# Reading a Binding Site: An Antibody Against ICEBs1 Excisionase

A tyrosine on a helix is the landmark of this site. It belongs to the target, ICEBs1 excisionase from Listeria, and basic side chains surround it. The binder is an antibody Fv, a heavy-chain and a light-chain variable domain. No binding was measured for anything below: structures and effects alike are computed.

Target sequence: MKFLNAKEVAGLMGISVSGAYDIIRKLNAELVQKGYRVKSGKVNELYFKKVYGFTDLGEEEHHELRANA

Starting design: VH: EVQLVESGPALVKPTQTLTLTCSFSGFSLSTGYAAISWIRQPPGKALEWLALIDILGDPDYITYSSSLKTRLTISKDTSKSQVVLTMTNMDPVDTATYYCARKLIDPDDDNDYLDLWGRGTLVTVSS VL: QPVLTQPPSASGTPGQRVTISCSGSSSNIGANSVSWYQQVPGTAPKLLIYGNNNRPSGVPDRFSGSKSATSASLAISGLQSEDEADYYCAAEDDDYNDEVVFGGGTKLTVL

Predicted complex (target, then binder):
């Protein structure tokens, strides 16, 4: 499983690190509500890329998400 | 200067609810990630992590120790620069020094750590 | 029981190098970075090492950390009497959200 840190999100979105943390908080709230595990201050790369349209064609995005135990 | 100070009762009776306050000051809140964690240490024993709240976020991000989550509630009051931890149904085994600590996350990496600790407050639960 | 395993004690004489081991599992040390905390008796813990091997400002370079697989190690070179303290390793555990697991602590005695 791979997580993006705030600088990686900021770079992909062209925004500040503070703005990246706001996105991370929002996406992690969505993932927790869906029953997935999260890490504070970081976001699952596949979920982020799916939501913001960075998905590369031919990648296997969905098997990288983890559910809460 | 950056400071964390714990406050709360020194003595609690069994079954009572413990309320602890972490007062924080001197943080730069303009960038980065900052959360407050609570950690306890029974006398002569190891550190045990209890809970975390993201003090910069909206909505709040809160997590609890999996073993203690039914007894714990954490909240923040940003106007007072305080985080409050409540622990229900106290028992003599809960006698410990309770610390609040700041969690930082390195925006460049997966590194996260408790970079600043309060001095701790001893809570004794009478037998 | 602490989740991470440390020796309960270690000792050395001034000037020596000592190491403190920390053993975990694939879900904690194996997946996440390790931090180390120093606790002088009667005081709060203080961050000593983060990110496996980084020193925060103000920590002498005689403190170093390393990680291999599911184990971590703290090394203290040029041992000084002021290094007498308890040392705790820590890591997040991926089986939980942001839960930190600690070692049982190692009491270092400077002879």
């Amino acid at each position: 499983m791979k997580f993006l840190n705030a600088k990686e999100v900021a770079g992909l979105m062209g925004i500040s690190v503070s703005g990246a943390y706001d996105i991370i908080r929002k996406l992690n709230a969505e993932l927790v509500q869906k029953g997935y595990r999260v890490k504070s201050g970081k976001v699952n790369e596949l979920y982020f890329k799916k939501v913001y349209g960075f998905t590369d064609l031919g990648e296997e995005e969905h098997h990288e998400l983890r559910a809460n135990a | 200067e950056v400071q964390l100070v714990e406050s709360g009762p020194a003595l609690v009776k069994p079954t009572q609810t413990l309320t602890l306050t972490c007062s924080f000051s001197g943080f730069s809140l303009s960038t980065g990630y900052a959360a407050i964690s609570w950690i306890r240490q029974p006398p002569g024993k190891a550190l045990e992590w209890l809970a975390l709240i993201d003090i910069l976020g909206d909505p709040d991000y809160i997590t609890y120790s999996s073993s203690l989550k039914t007894r714990l509630t954490i909240s923040k009051d940003t106007s007072k620069s305080q985080v409050v931890l409540t622990m229900t149904n106290m028992d003599p085994v809960d006698t410990a020094t309770y610390y609040c600590a700041r969690k930082l996350i390195d925006p460049d990496d997966d590194n996260d750590y408790l970079d600043l600790w309060g001095r701790g407050t001893l809570v004794t639960v009478s037998s | 029981q602490p989740v991470l395993t440390q020796p309960p004690s270690a000792s050395g004489t001034p000037g020596q190098r000592v190491t403190i081991s920390c053993s975990g599992s694939s879900s904690n040390i194996g997946a996440n970075s390790v931090s180390w905390y120093q606790q002088v008796p009667g005081t709060a813990p203080k961050l000593l090492i983060y990110g496996n091997n980084n020193r925060p400002s103000g920590v002498p370079d005689r403190f170093s950390g390393s990680k291999s697989a599911t184990s971590a190690s703290l090394a203290i070179s040029g041992l000084q009497s002021e290094d007498e303290a308890d040392y705790y390793c820590a890591a997040e555990d991926d089986d939980y959200n942001d839960e930190v697991v600690f070692g049982g602590g190692t009491k270092l005695t400077v002879l």

Residues are counted sequentially along each chain shown, not by an antibody scheme. The landmark is target Y21. Near it lie target R25 on the same helix and a loop running from R37 to K42, with K39, S40 and K42 among its members. In the starting model, heavy-chain Y33 lies against Y21, while acidic binder residues face the basic ones: heavy-chain D54 pairs with R25, D108 with K7 and D112 with K42, and light-chain D94 and D98 with K39.

Each mutant is compared with the reference, the best design so far. At first, that is the starting design.

## 1. Heavy-chain D54Q + Y61N + K103R

Problem: Two swaps fall in CDR-H2 and one in CDR-H3. D54 forms a salt bridge with target R25, Y61 rests on V38 and S40, and K103 hydrogen-bonds to S40. After D54Q + Y61N + K103R, how well does this binder bind?

Solution: Probably less well than before, so the reference stays. The model gives the new side chains no reliable placement. Glutamine has no charge to offer R25, which may contribute, but the three swaps cannot be separated.

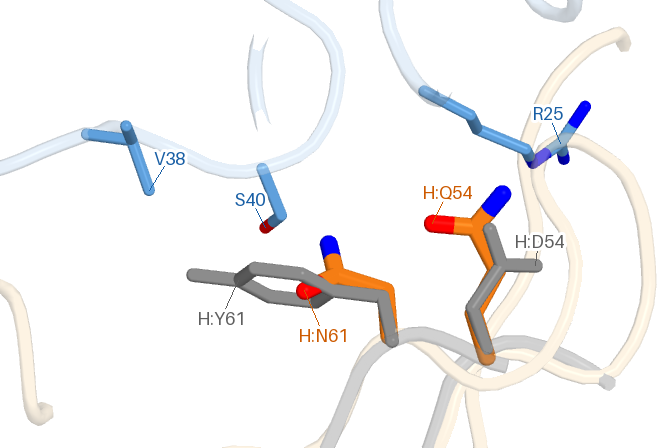
Heavy-chain D54Q and Y61N near target R25, V38 and S40, with the old side chains gray, the new ones orange and the target blue, laid onto the earlier design's pose. Only one of the repeated predictions is pictured each time, with dashes for its possible hydrogen bonds; the discussion ignores those that don't recur across predictions.

## 2. Heavy-chain S30N + D54H + D58F

Problem: S30, in CDR-H1, has no lasting contact with the target. In CDR-H2, D54 holds its salt bridge with target R25, and D58 only grazes R25. Is S30N + D54H + D58F tolerated without loss of affinity?

Solution: No, predicted affinity is lost, and the reference stays. No dependable contacts can be read for the new residues. Two acids near a basic arginine disappear together, a plausible cost, though no single swap can be blamed.

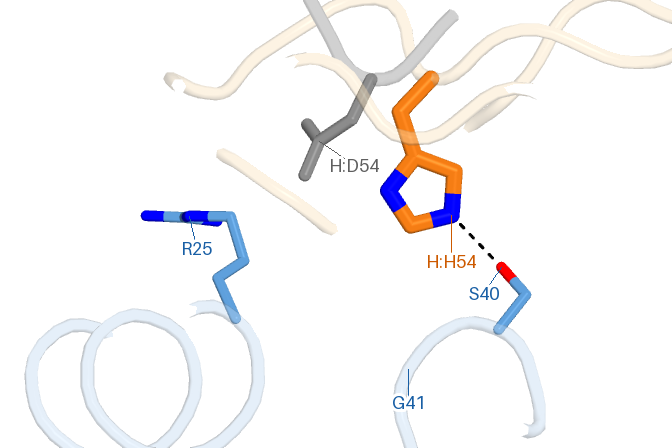
Heavy-chain D54H near target R25, S40 and G41.

## 3. Heavy-chain Y33R

Problem: Y33, in CDR-H1, lies against target Y21, S40 and G41 and hydrogen-bonds to S40. Does Y33R give the target a stronger partner than the reference?

Solution: Yes, a stronger partner by prediction, and this mutant becomes the reference. R33 keeps its contact with Y21 but gives up S40 and G41. The whole pose shifts: D54 trades its salt bridge with R25 for a hydrogen bond to S40, L56 now leans on R25, and the backbone of S30 bonds to R25. A positive charge beside an aromatic ring may help, but the contacts alone do not settle why the trade pays.

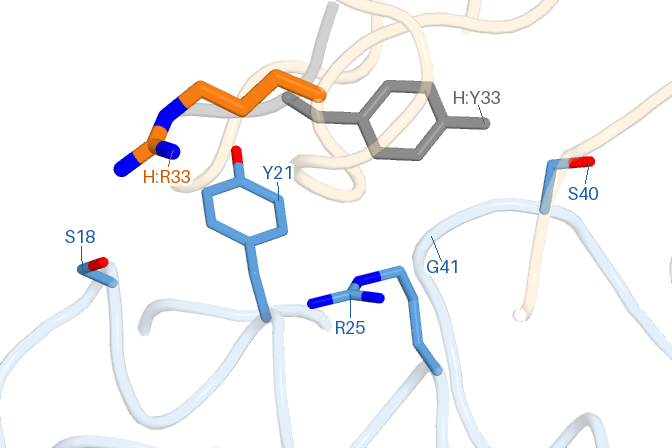
Heavy-chain Y33R near target S18, Y21, R25, S40 and G41.

## 4. Heavy-chain T31F + R33K + D109N

Problem: In the new reference, R33 rests on target Y21. Its neighbor T31 skims Y21 and R25, and D109, in CDR-H3, skims N5 and K42. If the T31F + R33K + D109N mutant were built, would it beat the reference at binding the target?

Solution: Probably not; it would fall far short, and the reference stays. The predicted interface is too uncertain to assign new contacts. Lysine keeps the charge of arginine but not its broad, flat end, which could matter beside Y21. The other two swaps may matter as much.

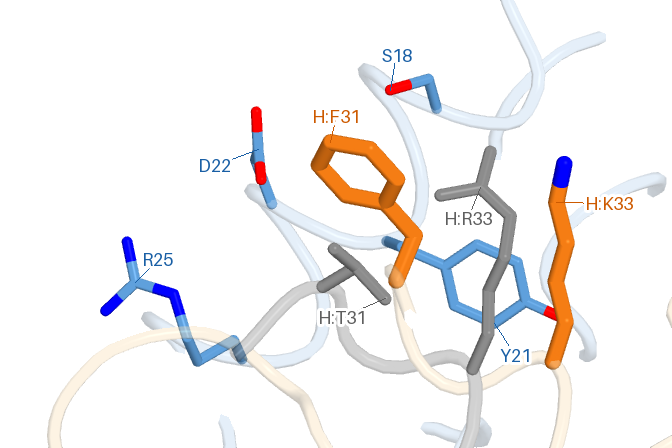
Heavy-chain R33K and T31F near target S18, Y21, D22 and R25.

## 5. Heavy-chain L56F

Problem: L56, in CDR-H2, lies along the target helix against R25, N28 and A29. Is it correct to say that the L56F mutant outperforms the reference in binding the target?

Solution: Incorrect; it is predicted to underperform by a wide margin, and the reference stays. F56 has no trustworthy position in the model. Both residues are greasy, so size is the likelier problem: the larger ring may not fit where leucine does.

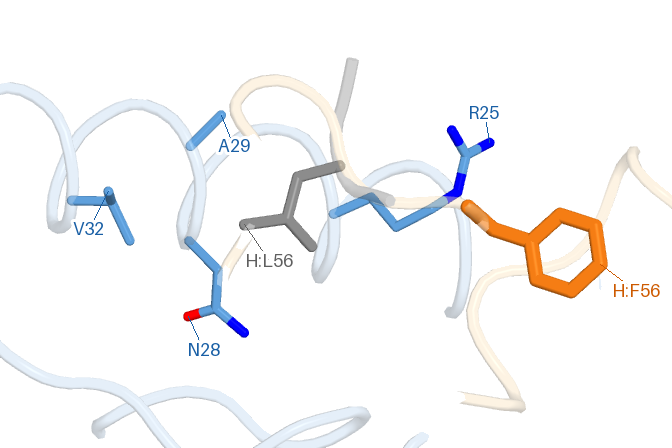
Heavy-chain L56F near target R25, N28, A29 and V32, laid onto the earlier design's pose.

## 6. Heavy-chain T31F

Problem: Here T31F, one of the swaps of mutant 4, is made alone. T31 makes only glancing contact with target Y21 and R25. Would the T31F mutant be preferred over the reference for engaging the target?

Solution: No, the reference is predicted to bind better, and it stays. F31 still only brushes Y21 and R25, now with D22 as well. The backbone bond to R25 passes from S30 to L56. A large greasy ring that finds no firm contact among charged neighbors probably gains little.

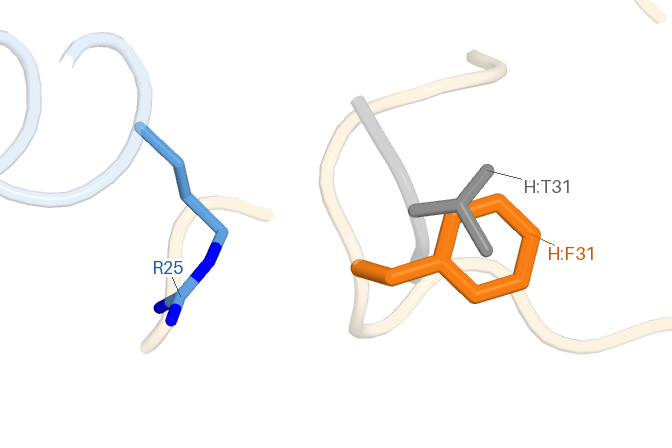
Heavy-chain T31F near target R25.

## 7. Light-chain A31S

Problem: A31 sits in CDR-L1 and has no steady contact with the target. After A31S, how well does this binder bind?

Solution: Probably about as well as before, so the reference stays. S31 has no steady contact either, and a small side chain that meets nothing has little to change.

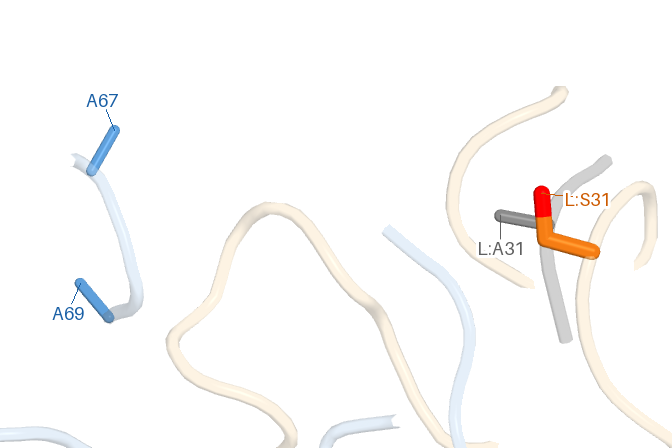
Light-chain A31S near target A67 and A69.

## 8. Light-chain A31T

Problem: The same light-chain position now takes a slightly larger polar residue. A31 still has no lasting contact to lose. Is A31T tolerated without loss of affinity?

Solution: Yes, tolerated, with predicted affinity unchanged; the reference stays. T31 makes no steady contact, so this position again appears to sit outside the working interface.

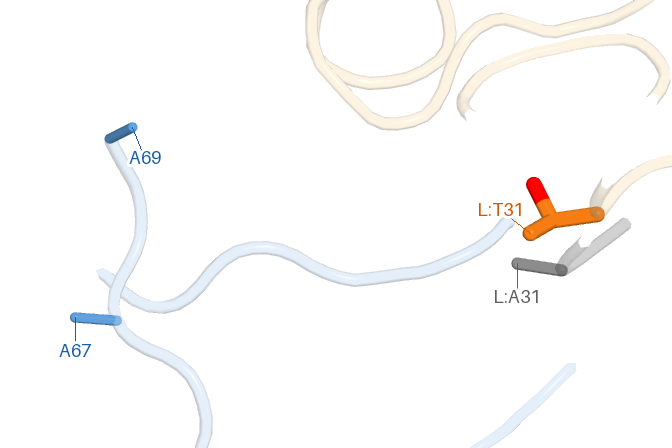
Light-chain A31T near target A67 and A69.

## 9. Heavy-chain G32R + light-chain G30E + D94Y

Problem: Heavy-chain G32, in CDR-H1, grazes target Y21, R25 and G41. Light-chain G30, in CDR-L1, has no steady contact, while light-chain D94, in CDR-L3, forms a salt bridge with K39. Does this triple mutant give the target a stronger partner than the reference?

Solution: No, a far weaker one by prediction, and the reference stays. None of the three new residues is placed with confidence. Losing the acid opposite K39 is one likely cost, but the swaps were tested only together.

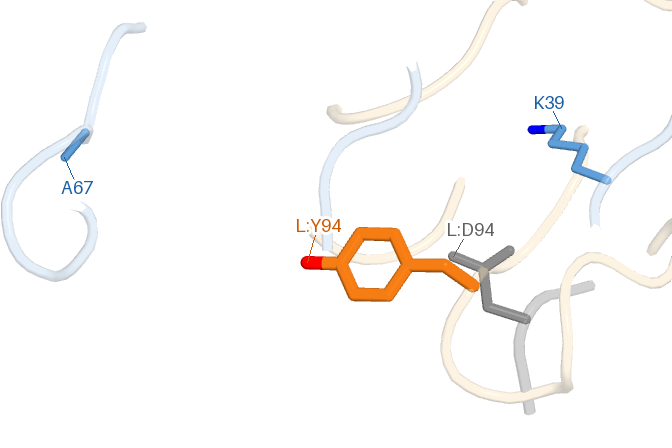
Light-chain D94Y near target K39 and A67.

## 10. Light-chain N97G

Problem: N97, in CDR-L3, lies against target R37 and hydrogen-bonds to it. Glycine has no side chain to do either. If the N97G mutant were built, would it beat the reference at binding the target?

Solution: Probably not; they'd be even, and the reference stays. G97 merely skims R37. The lost hydrogen bond was therefore probably worth little in this model.

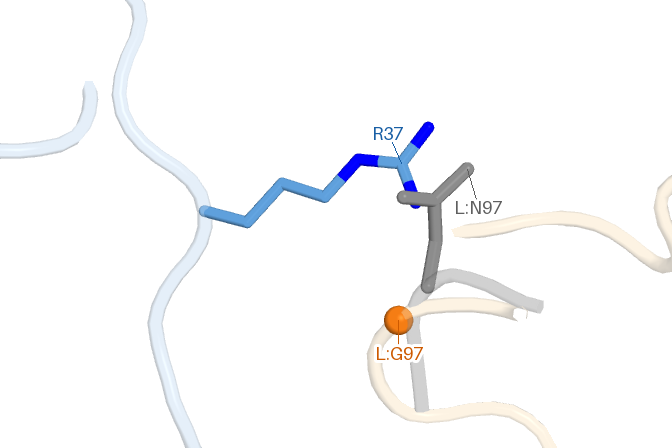
Light-chain N97G near target R37.

## 11. Heavy-chain R33M + P59N + Y61D

Problem: R33 rests on target Y21. In CDR-H2, P59 covers A29, V32 and Q33, and Y61 lies against V32 and V38 while its side chain hydrogen-bonds to the backbone of V38. Is it correct to say that the R33M + P59N + Y61D mutant outperforms the reference?

Solution: Incorrect; it is predicted to do far worse, and the reference stays. The new contacts cannot be read reliably. A charged aspartate is a poor match for two valines, a probable part of the loss, but the shares of the three swaps remain unknown.

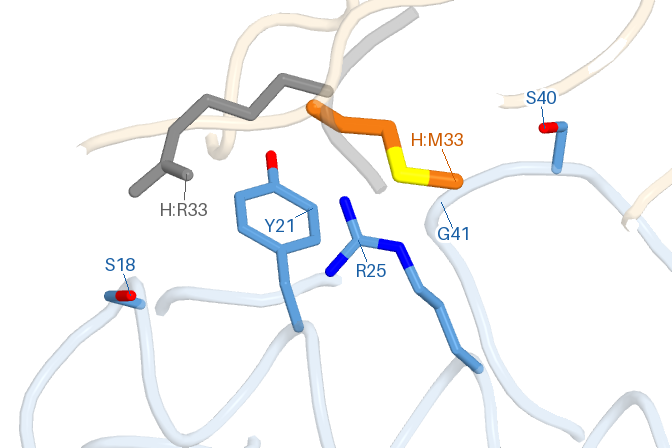
Heavy-chain R33M near target S18, Y21, R25, S40 and G41.

## 12. Heavy-chain L52I

Problem: L52, in CDR-H2, just reaches target S40. Isoleucine has the same size and greasiness, with its branch placed differently. Would the L52I mutant be preferred over the reference for engaging the target?

Solution: No, the reference is predicted to bind far better, and it stays. The model finds no settled position for I52. So light a contact does not explain so large a loss.

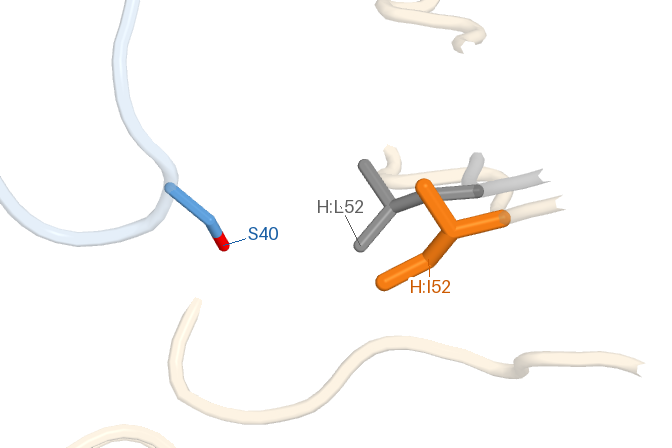
Heavy-chain L52I near target S40.

## 13. Heavy-chain G32L

Problem: G32, in CDR-H1, passes close to target Y21, R25 and G41 with no side chain of its own. After G32L, how well does this binder bind?

Solution: Probably far less well than before, so the reference stays. L32 gets no dependable placement. Adding bulk where the glycine passes so near the target probably causes crowding.

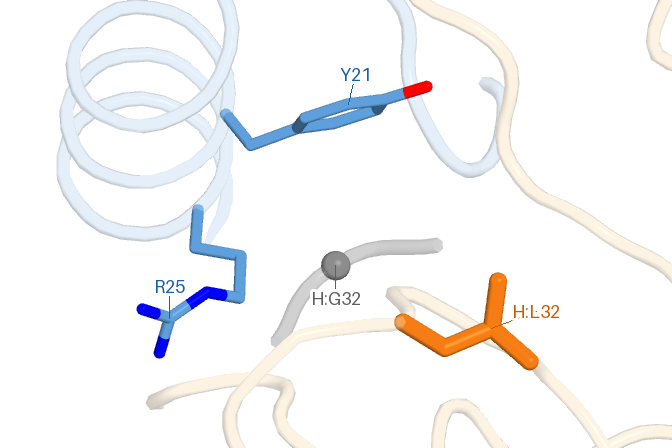
Heavy-chain G32L near target Y21 and R25, laid onto the earlier design's pose.

## 14. Light-chain D98F

Problem: D98, in CDR-L3, forms a salt bridge with target K39. Phenylalanine would give up that charge for an aromatic ring. Is D98F tolerated without loss of affinity?

Solution: Yes, and predicted affinity even improves; this mutant becomes the reference. F98 settles against F3, V38 and K39. Some contacts elsewhere go, including the one between heavy-chain P107 and V17, while the backbones of heavy-chain D106, D108 and D110 gain bonds to K42, N5 and K39. The greasy surface of F3 and V38 probably rewards the ring.

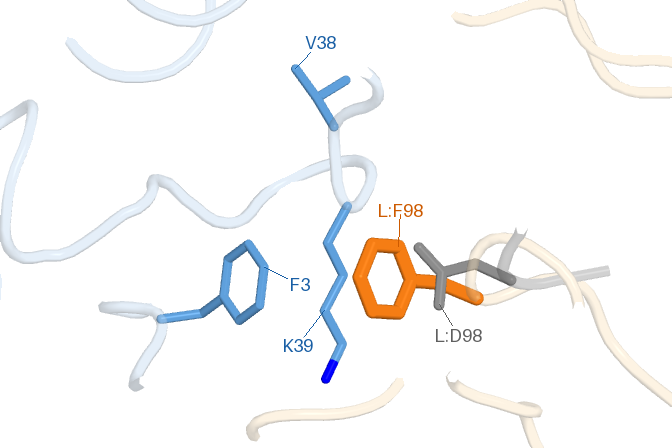
Light-chain D98F near target F3, V38 and K39.

## 15. Heavy-chain D112W

Problem: D112, in CDR-H3, forms a salt bridge with target K42. Does D112W give the target a stronger partner than the reference?

Solution: No, a far weaker one by prediction, and the reference stays. W112 finds no steady contact, and the backbone bonds from D106 to K42 and D110 to K39 vanish too. Light-chain D94 regains a salt bridge with K39, evidently without making up the difference. Tryptophan cannot replace the negative charge that K42 had opposite it.

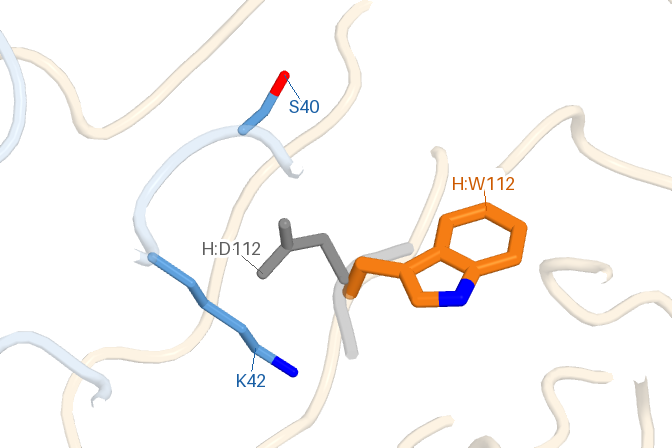
Heavy-chain D112W near target S40 and K42.

## 16. Heavy-chain P59Q

Problem: P59, in CDR-H2, covers target A29, V32 and Q33. If the P59Q mutant were built, would it beat the reference at binding the target?

Solution: Probably not; they'd be even, and the reference stays. Q59 still covers A29 and V32 and loses only Q33, which may be why little changes.

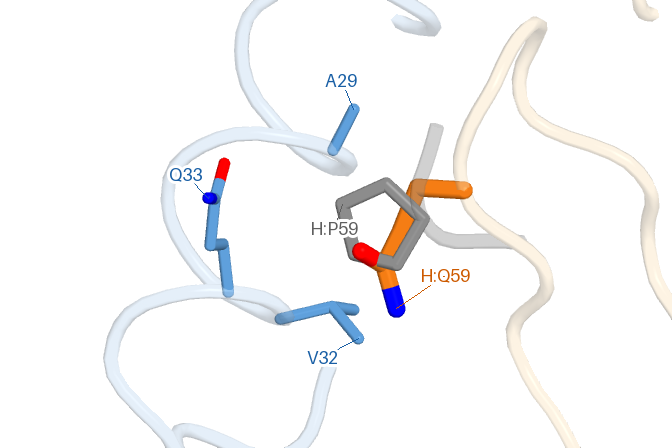
Heavy-chain P59Q near target A29, V32 and Q33.

## 17. Heavy-chain Y61L

Problem: Y61, in CDR-H2, lies against target V32, R37 and V38, and its side chain hydrogen-bonds to the backbone of V38. Leucine cannot make that bond. Is it correct to say that the Y61L mutant outperforms the reference?

Solution: Correct; it is predicted to outperform the reference and takes its place. L61 lies against V32, V38 and S40. Heavy-chain P107 regains V17 and bonds through its backbone to N5, though D106 and D110 lose their backbone bonds. A compact greasy side chain probably suits the two valines.

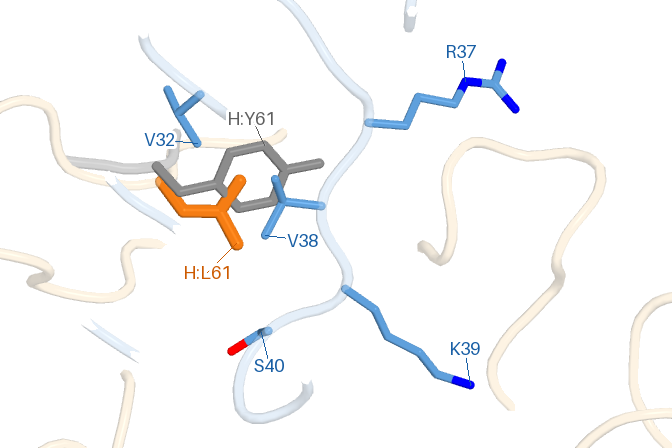
Heavy-chain Y61L near target V32, R37, V38, K39 and S40.

## 18. Heavy-chain S30D + D109Q + light-chain F98Y

Problem: Heavy-chain S30 bonds to target R25 through its backbone, and heavy-chain D109 grazes N5 and K42. Light-chain F98 lies against F3, R37, V38 and K39. Would this triple mutant be preferred over the reference for engaging the target?

Solution: Yes, it is predicted to bind far better, and it becomes the reference. D30 keeps the backbone bond to R25, Q109 now makes backbone bonds to N5 and K42, and Y98 keeps all four of its partner's contacts. Light-chain N32 and E92 lose their links to K39. An added acid near R25 may help, but the gain belongs to the trio.

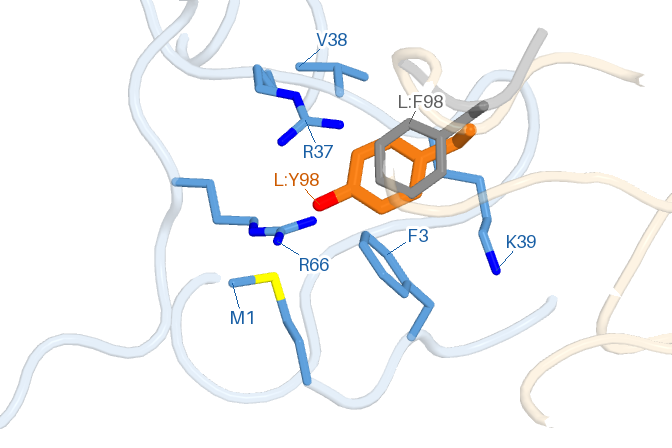
Light-chain F98Y near target M1, F3, R37, V38, K39 and R66.

## What this target wants from a binder

The last mutant is the overall best, predicted to bind far better than the starting design. It carries heavy-chain S30D, Y33R, Y61L and D109Q and light-chain D98Y.

Final design: VH: EVQLVESGPALVKPTQTLTLTCSFSGFSLDTGRAAISWIRQPPGKALEWLALIDILGDPDLITYSSSLKTRLTISKDTSKSQVVLTMTNMDPVDTATYYCARKLIDPDQDNDYLDLWGRGTLVTVSS VL: QPVLTQPPSASGTPGQRVTISCSGSSSNIGANSVSWYQQVPGTAPKLLIYGNNNRPSGVPDRFSGSKSATSASLAISGLQSEDEADYYCAAEDDDYNYEVVFGGGTKLTVL

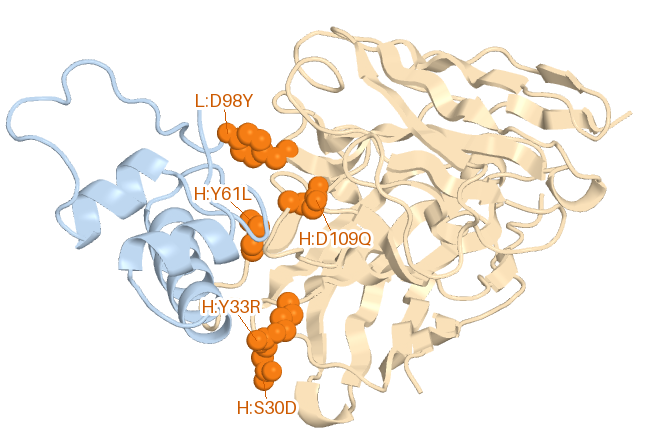
The whole final complex, with the target pale blue, the binder pale orange and the side chains that differ from the start shown as orange spheres.

The predictions favor a binder that matches charge with charge and grease with grease. Heavy-chain D112 should stay acidic to meet target K42; D108 does the same for K7, though it was never varied. In the final model, light-chain D95 also pairs with R66. Not every acid is ideal, however: heavy-chain D110 sits close to target E8, which carries the same charge.

The target's valines favor a compact greasy residue at heavy-chain 61, where leucine did well alone, while asparagine and aspartate appeared only in losing combinations. Light-chain 98 favors an aromatic ring against F3 and V38. Phenylalanine beat aspartate there; tyrosine came with other swaps, so its own share is unknown.

Around target Y21, heavy-chain 33 favors arginine over tyrosine. Lysine and methionine failed only in company, so they are doubtful rather than excluded. Avoid leucine at heavy-chain 32, phenylalanine at 31 or 56, and isoleucine at 52: even greasy-for-greasy swaps can be costly here.

Some positions look forgiving. Light-chain 31 accepts serine or threonine, light-chain 97 accepts glycine, and heavy-chain 59 accepts glutamine, all with little predicted change. They offer room for other design needs, but little sign of stronger binding.